Q: The target is bacterial small ribosomal subunit protein uS15: MYNKEIKEEIIKEYQTKEGDTGSPEVQVALLTYRINYLTEHLKSHKNDHHSRRGLFKMIGKRRNLLNYLSNKDIERYRDLIKRLNIRR

The starting nanobody, numbered sequentially along its chain, is: EVQLVESGGGVVQPGGSLRLSCAASGFTFLSYWMYWYRQAAGIERELIARINKVLSRDYVDSVKGRFTISRDNSENTMYLQMNSLRAEDTGLYYCAKAKGKYPDSEPDIWGQGTLVTVSS

A: The structures and binding changes discussed here are computed predictions, not measurements.

Q: In the binder's CDR1, Leu30 rests against target Glu9. What does L30I do?

A: Predicted binding is essentially unchanged. Ile30 keeps that contact and also reaches target Ile6, so the two similar hydrophobic side chains seem to serve equally well. The starting design remains the parent, the best design so far.

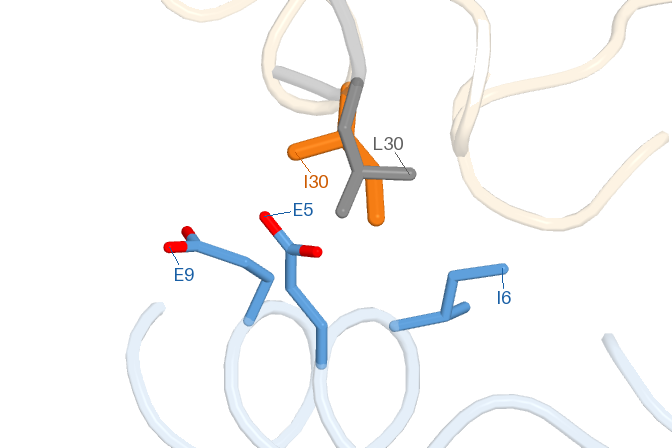
L30I is shown with target Glu5, Ile6 and Glu9, the old side chain in gray, the new in orange and target residues in blue. In every panel, a dashed line is a polar contact in that particular model; the discussion ignores those that don't recur across predictions.

Q: Nearby, binder Tyr32 has no consistent contact with the target. How does Y32S fare?

A: It is predicted to boost binding greatly and is carried forward. Ser32 hydrogen-bonds to target Glu13, binder Trp33 bonds to the target backbone, and binder Val54 gains packing against target Ile10 and Ala29. Some polar contacts with target Asn85 and Arg87 disappear, but removing the ring may let the loops settle closer.

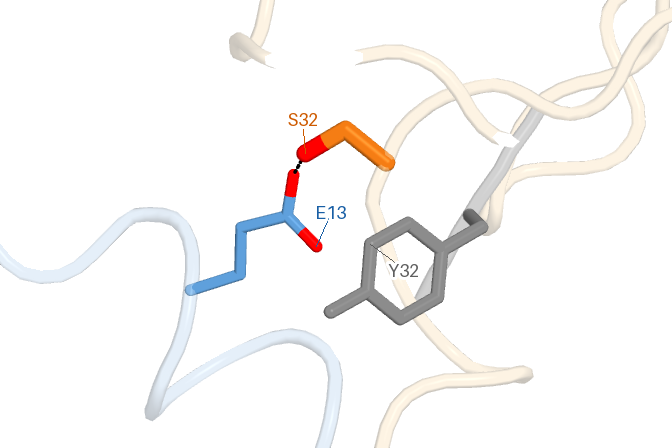
Y32S is shown beside target Glu13.

Q: Binder Trp33 now bonds to the backbone of target Arg83 and lies against Asn85. What about W33V?

A: Predicted binding is reduced, so the parent stays. Val33 makes no lasting contact, and the recent gains at binder Ser32 and Val54 vanish. New CDR2 hydrogen bonds to the target apparently fail to compensate.

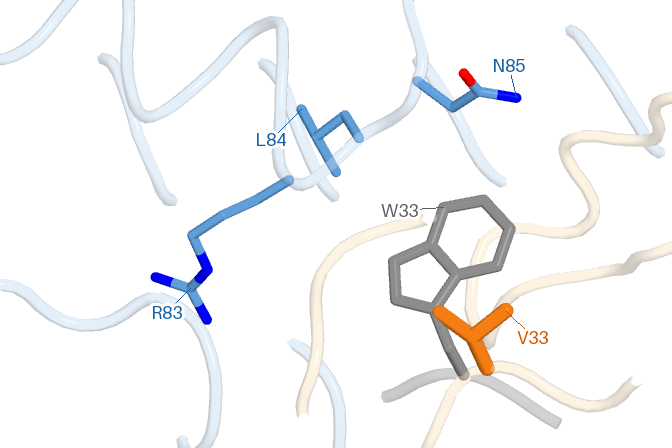
W33V is shown with target Arg83, Leu84 and Asn85.

Q: In CDR3, Asp104 forms a salt bridge with target Lys82. What follows from D104Y?

A: Predicted binding is sharply reduced, and the edit is dropped. Tyr104 finds no stable partner, and binder Trp33 loses its bond to the target backbone. The charge pair probably helps anchor CDR3, a job the neutral ring cannot take over.

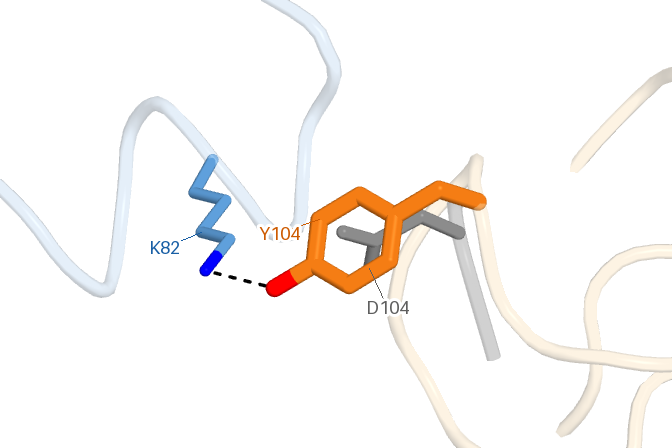
D104Y appears beside target Lys82.

Q: Back at binder Trp33, which touches target Arg83 and Asn85, what does W33I do?

A: It leaves predicted binding about the same, and the parent stands. Like valine, isoleucine loses the direct contacts, with similar shifts elsewhere. Binder Leu30 additionally reaches target Glu5, but the contacts don't clearly explain why the two variants differ.

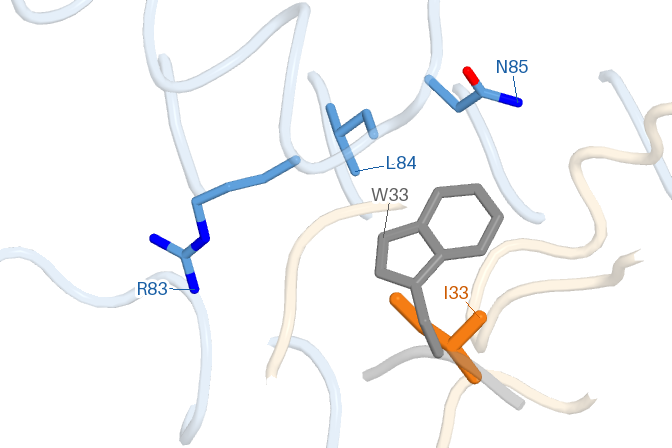
W33I appears with target Arg83, Leu84 and Asn85.

Q: Pro103 in CDR3 sits against target Lys82 and Asn85. What happens with P103S?

A: That edit is predicted to diminish binding and isn't kept. Ser103 only grazes Asn85, and hydrogen bonds from binder Ser32, Trp33 and Leu55 are lost. Proline's rigid ring may both supply packing and hold the loop's shape.

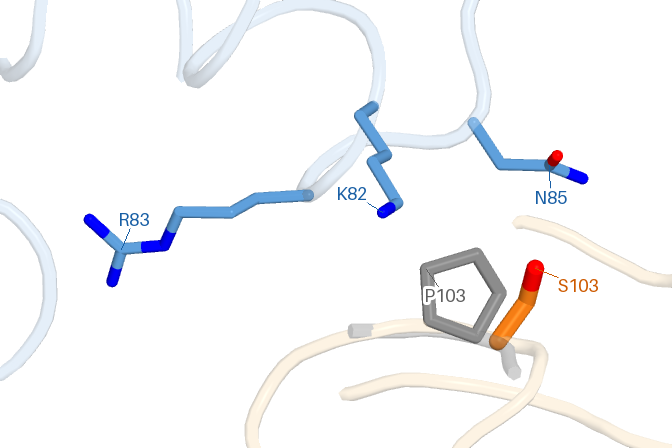
P103S is drawn with target Lys82, Arg83 and Asn85.

Q: Lys53 in CDR2 lies against target Glu13 and forms a salt bridge with it. How about K53L?

A: Predicted binding is improved, making this variant the parent. Leu53 still touches Glu13 and adds target Ile10, while binder Ser31 replaces Ser32 in contacting Glu13. Covering the hydrophobic part of this helix seems worth more than the salt bridge.

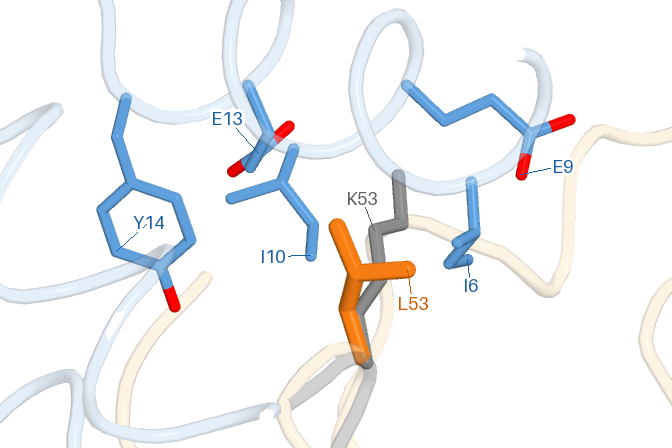
K53L is shown among target Ile6, Glu9, Ile10, Glu13 and Tyr14.

Q: Binder Val54 nestles among target Ile10, Tyr14, Ala29, Thr32, Tyr33 and Leu84, with a backbone hydrogen bond to Asn36. What does V54M do?

A: It is predicted to diminish binding severely, so valine stays. Met54 keeps all those partners, but binder Leu30 loses target Glu9 and binder Leu53 loses target Glu13. The longer side chain may overfill the pocket and displace its neighbors.

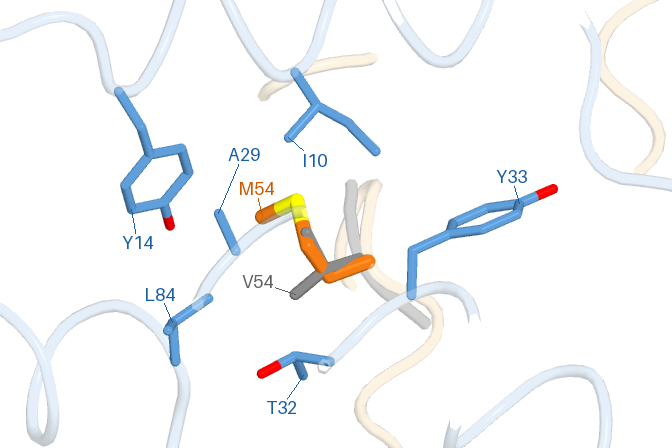
V54M is shown among target Ile10, Tyr14, Ala29, Thr32, Tyr33 and Leu84.

Q: The parent's Trp33 still contacts target Arg83 and Asn85. What comes of W33Q?

A: This edit is predicted to boost binding and joins the parent. Gln33 has no persistent target contact, but binder Leu30 gains target Glu5, and binder Ser31 hydrogen-bonds to target Glu9. The benefit looks indirect, perhaps through how CDR1 sits. The valine and isoleucine variants have a different parent, so polarity alone can't be credited.

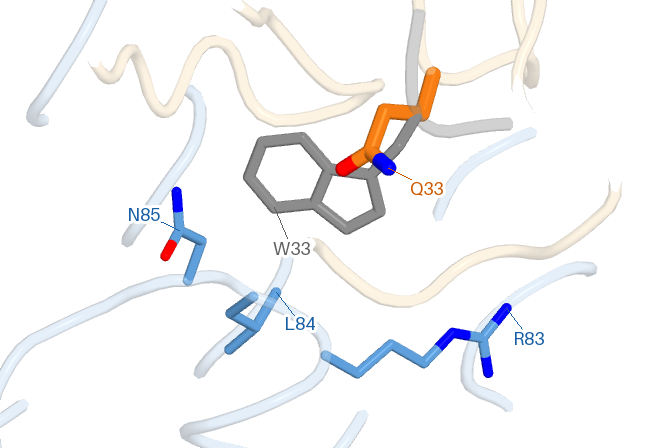
W33Q is drawn with target Arg83, Leu84 and Asn85.

Q: Lys101 in CDR3 makes a salt bridge with target Glu13 and leans on Arg83. What if K101E reverses its charge?

A: Predicted binding is greatly reduced, and lysine is retained. Glu101 pairs with Arg83 but brings a negative charge close to Glu13, while binder Ser31, Val54 and Leu55 each lose contact with a partner. Repulsion probably outweighs the new bridge.

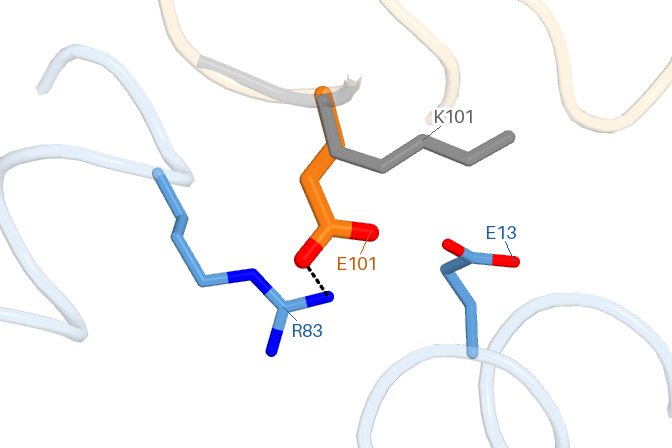
K101E appears with target Glu13 and Arg83.

Q: Leu55 in CDR2 touches target Tyr33 and Tyr37, and its backbone bonds to Asn36. How does L55I compare?

A: Predicted binding is reduced, leaving the parent in place. Ile55 keeps those contacts and also presses against Asn36, but binder Ser56 loses its bond to that residue and binder Val54 loses target Ala29. Branching nearer the backbone may crowd this spot.

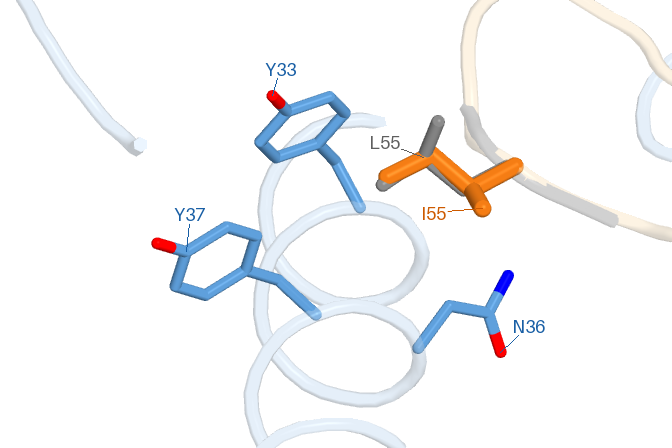
L55I is shown with target Tyr33, Asn36 and Tyr37.

Q: Binder Leu53 now covers target Glu9, Ile10 and Glu13. And L53I?

A: Predicted binding holds about level, so leucine remains. Ile53 gives up Glu13 but keeps Glu9 and Ile10, suggesting that hydrophobic cover matters more here than exact shape.

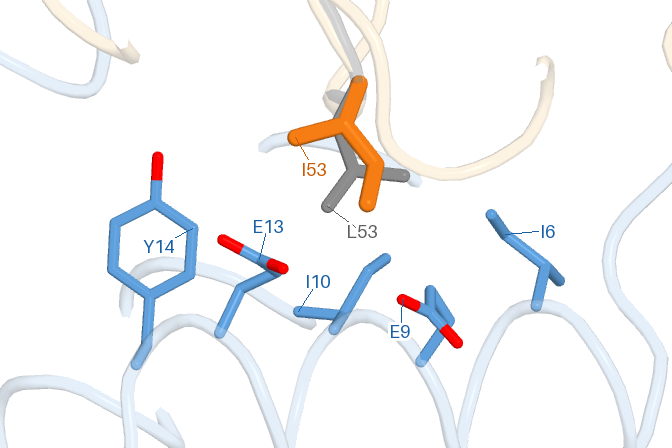
L53I is drawn among target Ile6, Glu9, Ile10, Glu13 and Tyr14.

Q: Binder Val54 currently contacts target Ile10, Ala29, Thr32, Tyr33, Asn36 and Leu84. What does V54A do?

A: It is predicted to diminish binding and is set aside. Ala54 retains only Thr32 and the backbone bond to Asn36. Alanine likely underfills a pocket that methionine overfills.

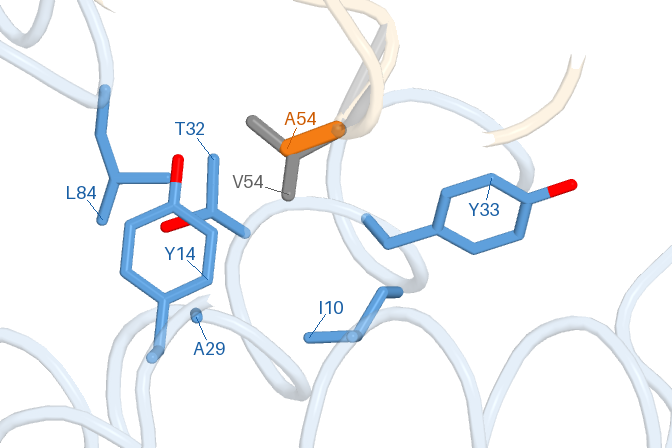
V54A appears among target Ile10, Tyr14, Ala29, Thr32, Tyr33 and Leu84.

Q: Ser31 in CDR1 hydrogen-bonds to target Glu9 and touches Glu13. What about S31N?

A: Predicted binding is much the same, and the parent is kept. Asn31 bonds to both glutamates, but binder Lys101 loses its salt bridge and binder Leu53 slips off Glu9. The gain and losses may cancel.

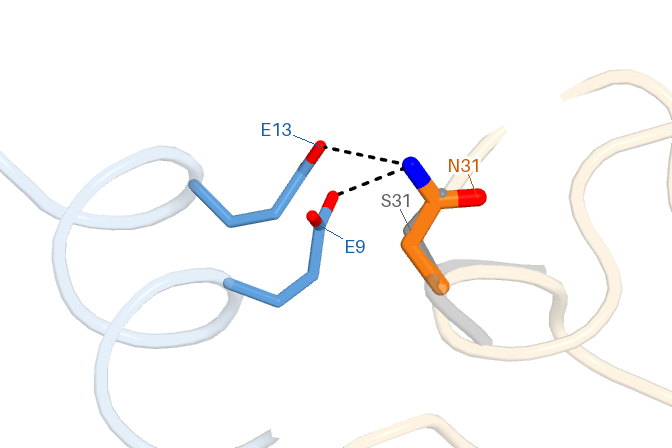
S31N is shown with target Glu9 and Glu13.

Q: Asn52 in CDR2 hydrogen-bonds to the backbone of target Leu84. How does N52M fare?

A: Predicted binding is strongly reduced, so asparagine stays. Met52 cannot replace that bond and merely brushes target Arg83. Binder Val54 loses some packing and binder Leu55 its backbone bond, suggesting that asparagine positions the loop.

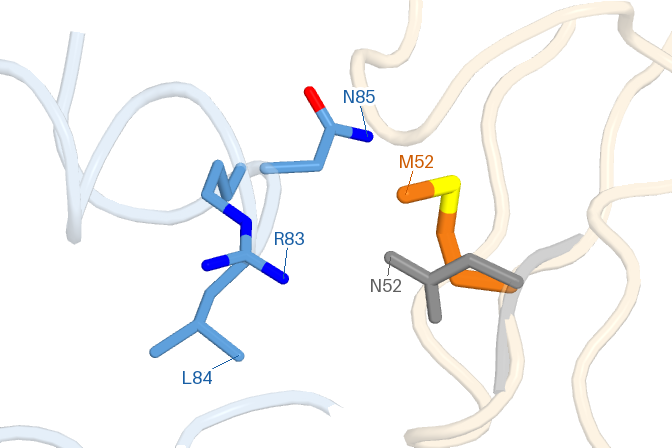
N52M appears with target Arg83, Leu84 and Asn85.

Q: Returning to binder Leu55, against target Tyr33 and Tyr37 and bonded to Asn36, what does L55Q do?

A: It is predicted to diminish binding and isn't adopted. Gln55 keeps only Tyr33, and binder Asn52 and Val54 lose contacts too. A polar amide probably suits this aromatic surface less well than leucine.

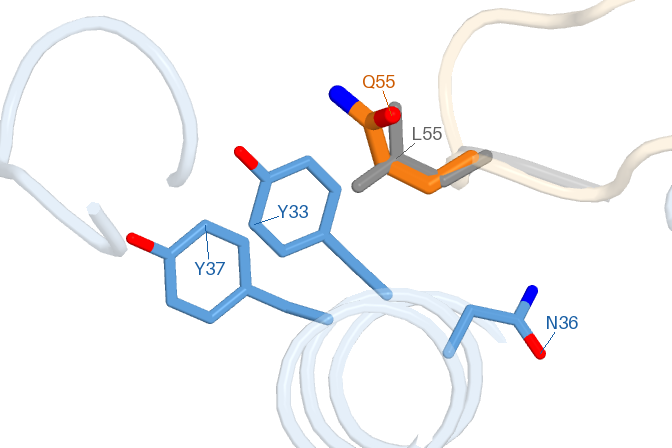
L55Q is drawn with target Tyr33, Asn36 and Tyr37.

Q: Which design comes out best overall?

A: The one combining Y32S, K53L and W33Q, whose predicted binding is greatly improved over the start: EVQLVESGGGVVQPGGSLRLSCAASGFTFLSSQMYWYRQAAGIERELIARINLVLSRDYVDSVKGRFTISRDNSENTMYLQMNSLRAEDTGLYYCAKAKGKYPDSEPDIWGQGTLVTVSS

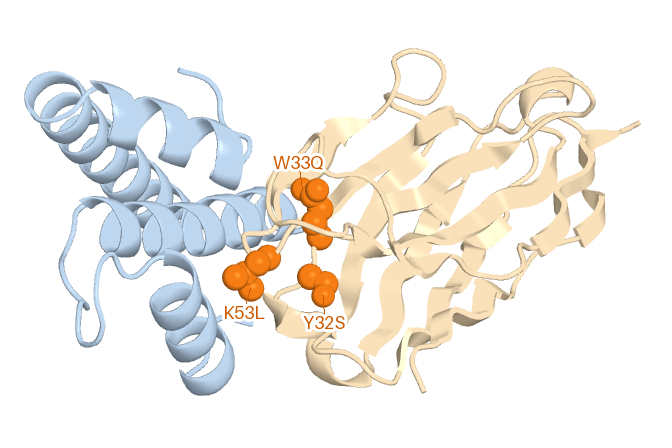
The final complex shows the target in pale blue and the binder in pale orange, with side chains that differ from the start as orange spheres.

Q: What does this target want from a binder?

A: The predictions favor a hydrophobic CDR2 tip fitted against the target's helices: leucine or isoleucine at 53 over target Ile10, valine at 54 in the pocket, and leucine at 55 against target Tyr33 and Tyr37. Binder Asn52 appears to secure that tip by bonding to the target backbone.

In CDR3, they favor Pro103 and complementary charges, with Lys101 facing target Glu13 and Asp104 facing target Lys82. In CDR1, they favor small Ser32 and polar Gln33, probably indirectly, since neither steadily touches the target in the final model. Binder positions 30 and 31 tolerate conservative edits.

The predictions argue against resizing binder Val54, putting a beta-branched or polar residue at 55, removing the hydrogen bond at 52 or the charge at 104, and placing an acid at 101 beside target Glu13.